The starting design is an antibody Fv, a pair of heavy and light variable domains, with no well-defined position on its target, a C-type lectin domain-containing protein from Archelosauria. Nobody has measured binding here: structures and outcomes alike are computed predictions.

The target sequence is: SLLCCAEGWRPFQESCYYFSDDQMTWDKSQQNCSGMGSKLVVINTEAEQFKHERNGVILYIGLRAQKVGQWRWADQTPYNESAAFWRPGEPSNKPAEMCVVMHQKAGLHNWNDVPCMTSSYWICETAAETI

The starting design is: VH: QVQLVQSGAEVKKPGASVKVSCKASGYAFIKRNIHWVRQAPGQGLEWMGRINPRTLETKYAPRLQDRVTMTRDTSTSTVYMELSSLRSEDTAVYYCARIDGGLGLAYWGQGTTVTVSS VL: DVVMTQSPLSLPVTLGQPASISCKSSQSVENKFGYNNLHWFQQRPGQSPRRLIYKASFRASGVPDRFSGSGSGTDFTLKISRVEAEDVGVYYCMQDLQWPHTFGQGTRLEIK

In silico complex, binder last:
């Protein structure tokens, strides 16, 4: 079967991804994804993490803490620390840093916790459709 | 493939307005911002502003803010740039360009020559 | 506005020789995450600009590997390792960290 994405979305495996043109806060980023029938990206595998690398750009992902150190994906997917791609020494777990961005400075292990009011680009994810 | 096709050359008198079109194809029109850049004869590039065609939010260069308006028509996948109160120094080639998600202006239209003369 | 200053403004080069173009900004174009919001464009005679380098050092798709970018903060360099005839044109740096986005004056590369 063929899996398709709407025009302007990038396919990968069973999902479609949209990379933003504007920077905004985590909450505004999630609102924009929702307005397009999607959500901030959930990264489940090494292959998916590698596909979303984008040289020179900082990108919000759908990971957020309710309390310091208690990370939770936007779509309620269980957080698995052994499957995470944090930069060495991250997360810092500072009380003000409850959202996550991907940095392009160091390979696959490029997640960094940041304040949720930080202005950043973001990635939306939605399911691909079978045709 | 992404294409940005602009309207044809225009000759205008001082004090008039010009409206240049930029028709987009090969991608989801409302999902990408369009920027405008102009180039006076023998001169460099000047950023004029940009529009988010989904939200209609605009940002304009302060030097042009009082005279420039950017709009769009989703039914034709077209962005418009209107510059009013034209002066001879507005003579330039006007380009539309599409951003590539924080990676600069990846796709450019062919340019529209606007000549302002008395 | 962030002022972008290129040097030289005119660059005659012998075919096969290297070329180097400087771009300096009036304030840092490095964002708080360490990325430089500095891009390079080539404009061949009679054509629209073309993206060459983004974020100071990353080569755009389809750009030959003889083009490279380097620098950080306020000082940036575009290099062409061996100039070819098709490289004739004007080269611009651009910053997009601050509104309004601004370009350098351009460097005209010509074959001697």
């Amino acid at each position: 079967s063929l899996l398709c994405c709407a025009e302007g979305w990038r396919p990968f495996q069973e999902s479609c991804y949209y990379f933003s043109d504007d920077q905004m806060t985590w909450d505004k980023s999630q609102q924009n994804c929702s307005g397009m029938g999607s959500k901030l990206v959930v990264i489940n595998t090494e292959a998916e993490q590698f596909k979303h690398e984008r040289n020179g750009v900082i990108l919000y992902i759908g990971l957020r803490a309710q309390k310091v150190g208690q990370w939770r994906w936007a779509d309620q997917t269980p957080y698995n620390e052994s499957a995470a791609f944090w930069r060495p020494g991250e997360p810092s777990n500072k009380p003000a840093e409850m959202c996550v961005v991907m940095h392009q400075k160091a390979g696959l292990h490029n997640w960094n916790d940041v304040p949720c009011m930080t202005s950043s680009y973001w990635i939306c994810e939605t399911a691909a459709e079978t045709i | 493939q992404v294409q940005l096709v602009q309207s044809g050359a225009e000759v205008k008198k001082p004090g008039a307005s010009v409206k240049v079109s930029c028709k987009a194809s090969g991608y989801a029109f409302i999902k990408r911002n369009i920027h405008w850049v102009r180039q006076a004869p023998g001169q460099g590039l000047e950023w004029m502003g940009r529009i988010n065609p989904r939200t209609l939010e605009t940002k304009y260069a302060p030097r042009l803010q009082d005279r420039v308006t950017m709009t769009r028509d989703t039914s034709t996948s077209t962005v418009y740039m209107e510059l009013s109160s034209l002066r001879s120094e507005d003579t330039a080639v006007y380009y539309c360009a599409r951003i590539d998600g924080g990676l600069g202006l990846a796709y450019w239209g062919q340019g529209t020559t606007v000549t302002v003369s008395s | 506005d962030v002022v972008m200053t290129q040097s030289p403004l005119s660059l005659p080069v012998t075919l096969g020789q290297p070329a180097s173009i400087s771009c300096k900004s009036s304030q840092s174009v490095e964002n708080k995450f360490g990325y430089n919001n500095l891009h390079w464009f080539q404009q061949r005679p009679g054509q629209s600009p073309r993206r060459l380098i983004y974020k100071a050092s990353f080569r755009a798709s389809g750009v030959p590997d003889r083009f490279s970018g380097s620098g950080s903060g306020t000082d940036f360099t575009l290099k062409i390792s061996r100039v070819e005839a098709e490289d004739v044109g004007v080269y611009y740096c651009m910053q997009d960290l601050q509104w309004p986005h601004t370009f350098g004056q351009g460097t005209r590369l010509e074959i001697k």

Residues are numbered sequentially along each chain, rather than by an antibody scheme. Each trial makes one swap in the best design so far, called the reference.

Would light Y35L make binding stronger? The tyrosine sits in CDR-L1, with no partners we can assign while the placement is uncertain. No, binding is predicted to weaken instead. The variant also fails to settle on the target, so contacts can't explain the preference for tyrosine, which stays.

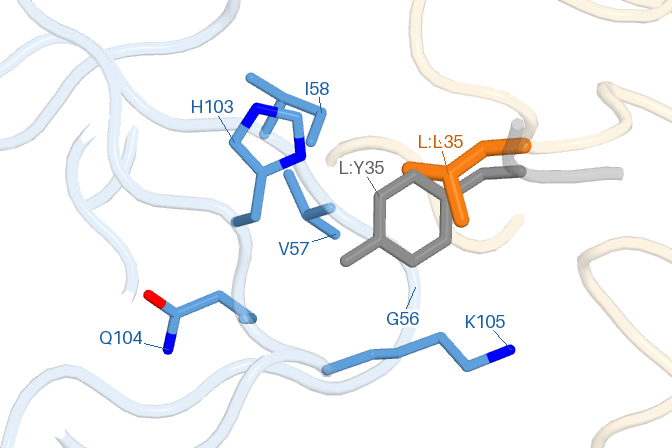
Light Y35L is shown with the old side chain in gray, the new one in orange, and target residues including V57, H103 and Q104 in blue. Here and below, any dashes link polar atoms that lie close in one sampled model; a bond that most other predictions lack is treated as absent in the text.

Does heavy A28S, which adds a hydroxyl to a CDR-H1 alanine with no assignable contacts, weaken binding? No, predicted binding looks unaffected. The placement remains uncertain, and the reference keeps its alanine.

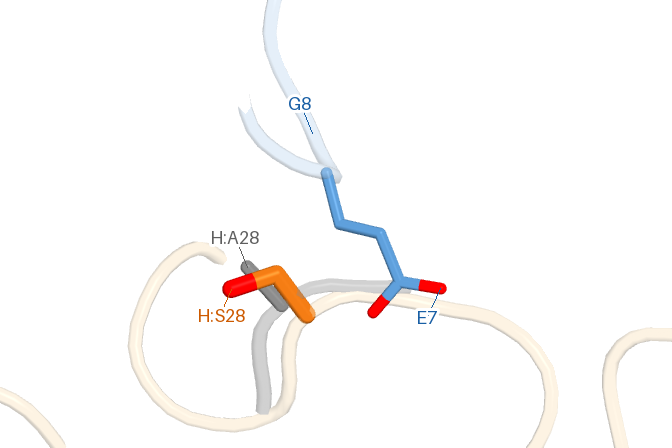
Heavy A28S appears with target E7 and G8.

Suppose we're thinking of ordering heavy G102I: does it bind better or worse than the reference? It puts a branched side chain on a CDR-H3 glycine whose partners are also undefined. Worse; predicted binding drops. There is still no reliable complex to show why, and the swap is set aside.

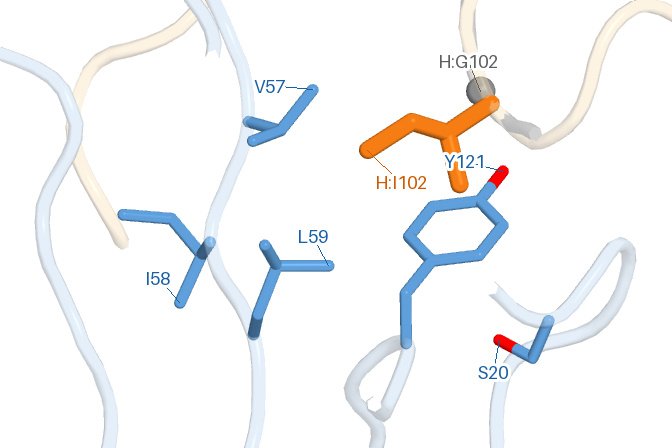
Heavy G102I is drawn with target residues including V57, I58 and Y121.

Is binding preserved with heavy I99S? This trial trades a hydrophobic CDR-H3 isoleucine, again without defined contacts, for a small polar serine. In the prediction it is preserved and greatly improved. The Fv now takes up a clear position, with the serine hydrogen bonding to target D21. A hydroxyl probably suits that charged aspartate much better than a bulky hydrocarbon does. This variant becomes the reference.

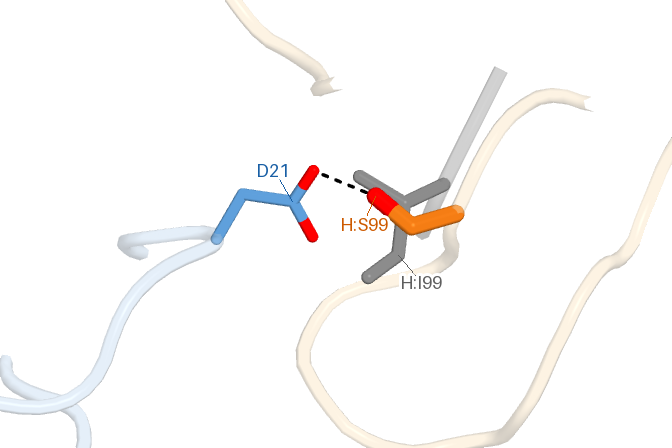
Heavy I99S is shown with target D21.

Does heavy A28Y gain or lose affinity? In the new reference, this CDR-H1 alanine rests against target E7. Neither; predicted affinity is about the same. Tyrosine reaches target G8 as well as E7, but extra contact with this loop seems to be worth little, and alanine stays.

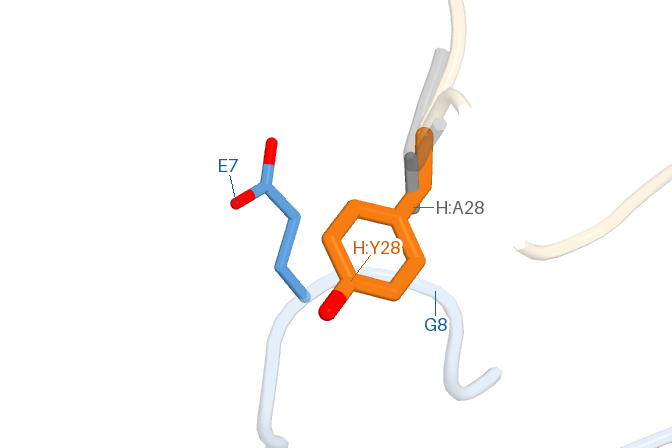
Heavy A28Y appears with target E7 and G8.

If the binder carried heavy S99E, replacing the serine that hydrogen bonds to target D21, would binding get stronger? No, it is predicted to weaken sharply. The Fv loses its defined position, plausibly because glutamate brings both extra length and a negative charge up against the aspartate. Serine is kept, having outdone two larger residues.

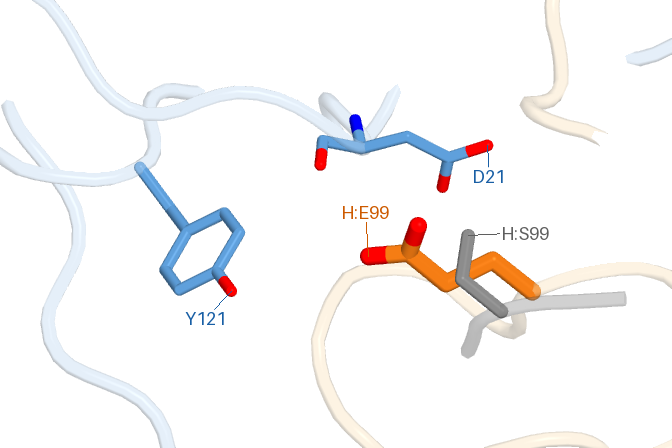
Heavy S99E is drawn with target D21 and Y121.

Does heavy N33L weaken binding? This CDR-H1 asparagine lies against target D21, hydrogen bonds to that residue's backbone and to target D22, and bonds to D21 through its own backbone too. Yes, modelled binding weakens. Leucine keeps the packing and the bond from its own backbone, but loses the other two. Heavy R50 also loses its salt bridge to target D22, while heavy Y27 gains a backbone hydrogen bond to target E7. The acidic pair appears to want a polar partner, so asparagine remains.

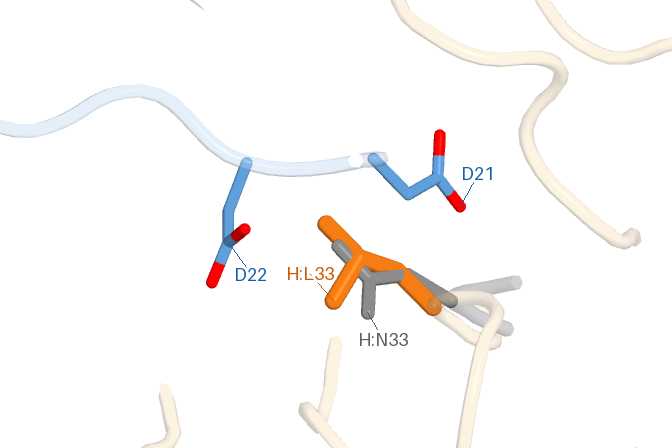
Heavy N33L is shown with target D21 and D22.

Would heavy G102L bind better or worse than the reference? This CDR-H3 glycine now makes a backbone hydrogen bond to target Y121. Much worse, according to the prediction. The complex no longer has a dependable arrangement, suggesting that the loop needs glycine's small size or flexibility. The swap is dropped.

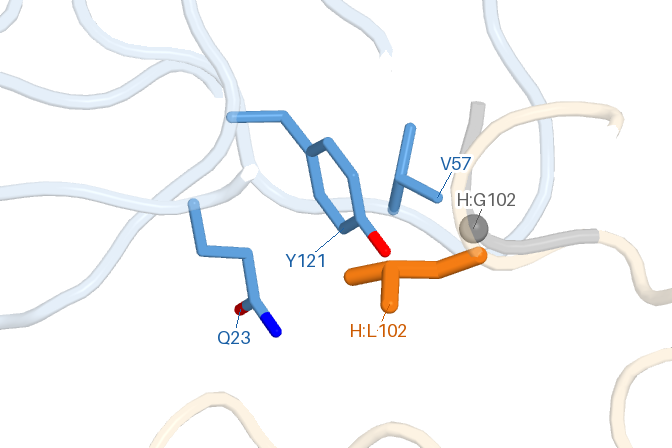
Heavy G102L is laid onto the reference's pose, with target Q23, V57 and Y121.

Is binding preserved with heavy G101Y, which adds an aromatic ring to the neighboring glycine, whose backbone hydrogen bonds to target D21? No, predicted binding is greatly reduced. The variant can't be placed with confidence, perhaps because the ring crowds the loop's approach to the aspartate. Glycine stays.

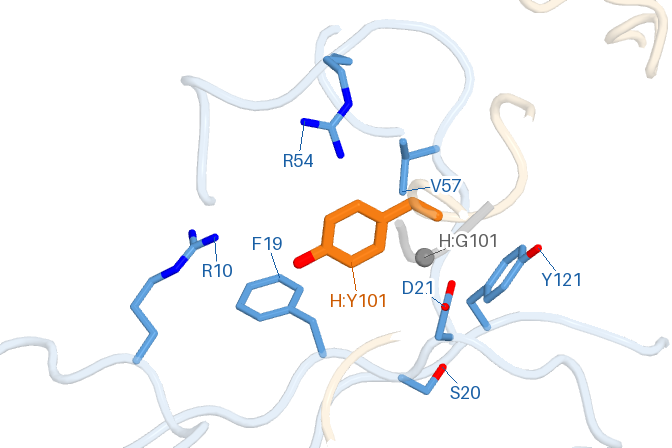
Heavy G101Y appears with target residues including R10, F19, D21 and R54.

Does heavy K31F gain or lose affinity against the reference? The lysine, in CDR-H1, leans on target Y18 in a strand. It gains predicted affinity. Phenylalanine keeps that contact and adds target M36 in a helix, although heavy G102 loses its backbone bond to target Y121. A nonpolar ring likely suits the tyrosine and methionine better than a charged chain does. The swap joins heavy I99S in the reference.

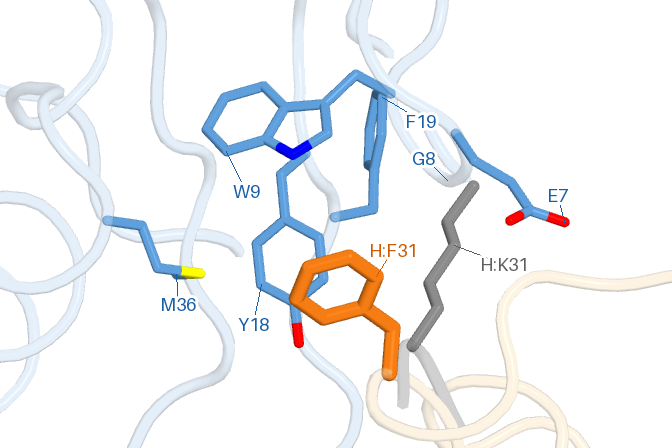
Heavy K31F is drawn with target residues including Y18 and M36.

Would binding get stronger with light N37Y, at a CDR-L1 asparagine that makes no consistent contact with the target? Yes, it is predicted to strengthen. The tyrosine lies against target Q23 and hydrogen bonds to it, while light Y35 gains a hydrogen bond to target H103. The longer side chain seems to span a gap that asparagine can't, and this swap is carried forward too.

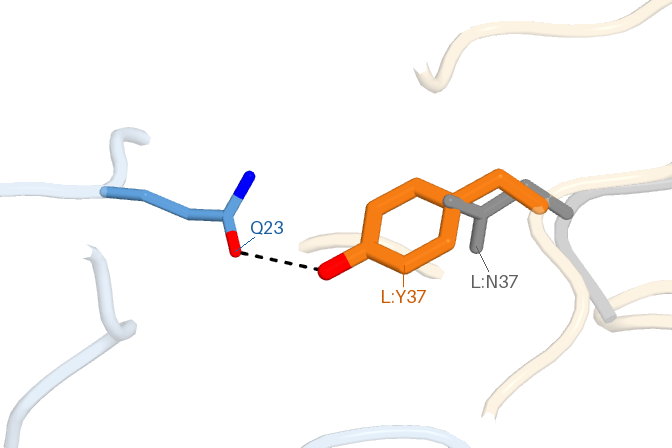
Light N37Y is shown with target Q23.

Does heavy R54T weaken binding? This CDR-H2 arginine hydrogen bonds to target N32 and rests on target M36, both helical residues. Yes, computed binding falls. Threonine holds no lasting contact with the target, probably because it is too short to reach, so the reference keeps arginine.

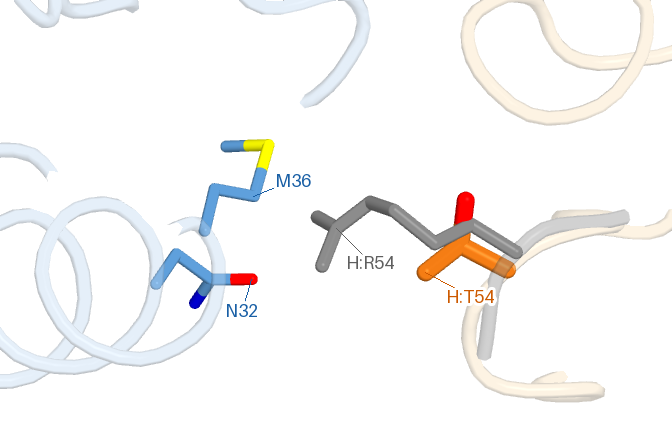
Heavy R54T appears with target N32 and M36.

Made in the current reference, does heavy G102I bind better or worse? The glycine now only grazes target D21, V57 and Y121. Worse; predicted binding drops steeply. Isoleucine presses against target V57 and Y121, and heavy F31 gains a backbone hydrogen bond to target Y18, but heavy D100 loses its salt bridge to target R54. Bulk here may distort CDR-H3, which would fit the earlier isoleucine and leucine results. Glycine is retained.

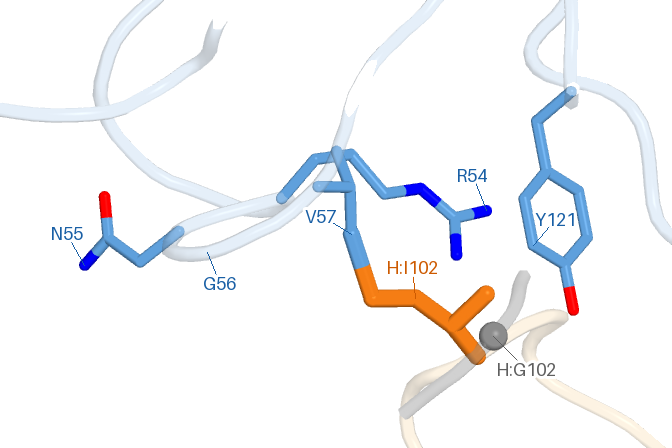
Heavy G102I is drawn with target residues including R54, V57 and Y121.

Is binding preserved when heavy G101W puts tryptophan in place of the glycine whose backbone bonds to target D21? No, it is predicted to be far weaker. That bond survives, and the ring touches target R10, F19 and R54. However, heavy D100 loses its backbone bond to target R54, and light Y35 comes away from target V57. Heavy R32 is no longer close to the like charge of target R54, but any relief appears outweighed. As with tyrosine, a large ring probably disturbs the surrounding fit, and the reference is unchanged.

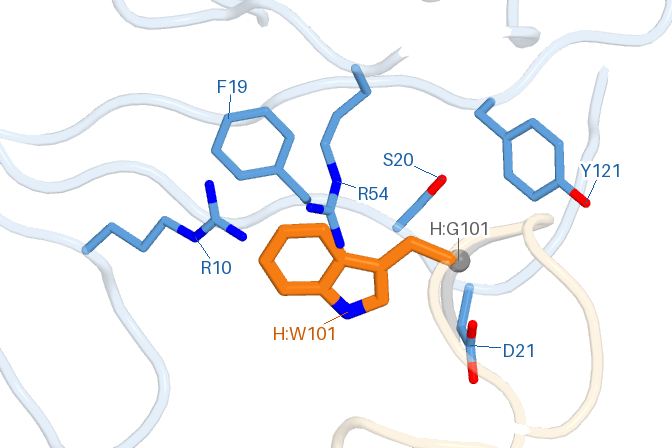
Heavy G101W is shown with target residues including R10, F19, D21 and R54.

Does heavy N52K, replacing a CDR-H2 asparagine that hydrogen bonds to target D22, gain or lose affinity? It loses predicted affinity. Lysine packs against target D22 and forms a salt bridge with it, and heavy E57 no longer sits near that like charge. But heavy R50 loses its own bridge to the same aspartate, so lysine may simply displace a better partner. Asparagine stays.

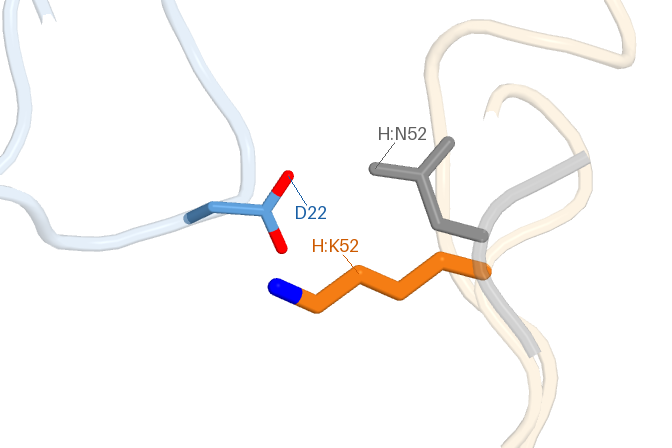
Heavy N52K appears with target D22.

The best design overall combines heavy I99S, heavy K31F and light N37Y. It has a confidently modelled interface and is predicted to bind far better than the start.

Its sequence is: VH: QVQLVQSGAEVKKPGASVKVSCKASGYAFIFRNIHWVRQAPGQGLEWMGRINPRTLETKYAPRLQDRVTMTRDTSTSTVYMELSSLRSEDTAVYYCARSDGGLGLAYWGQGTTVTVSS VL: DVVMTQSPLSLPVTLGQPASISCKSSQSVENKFGYNYLHWFQQRPGQSPRRLIYKASFRASGVPDRFSGSGSGTDFTLKISRVEAEDVGVYYCMQDLQWPHTFGQGTRLEIK

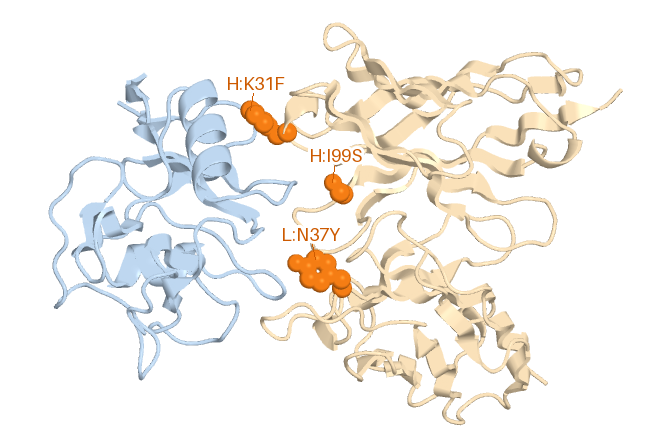
The whole final complex shows the target in pale blue and the binder in pale orange, with side chains that differ from the start as orange spheres.

The predictions favor a polar network around target D21 and D22: a small serine at heavy 99, asparagines at heavy 33 and 52, and an undisturbed salt bridge from heavy R50. Around that core, they favor an aromatic ring at heavy 31 against target Y18 and M36, a long arginine at heavy 54 reaching target N32, and a tyrosine at light 37 meeting target Q23. Light Y35 and the untested light F33 add aromatic contacts around target I58 and H103, while heavy 28 tolerates both swaps tried.

The things to avoid are a bulky hydrophobic or acidic residue at heavy 99, leucine at heavy 33 or light 35, and a competing positive charge at heavy 52. Heavy 101 and 102 are best left as glycine, since every larger residue tried there lowers predicted binding, even when it adds contacts of its own.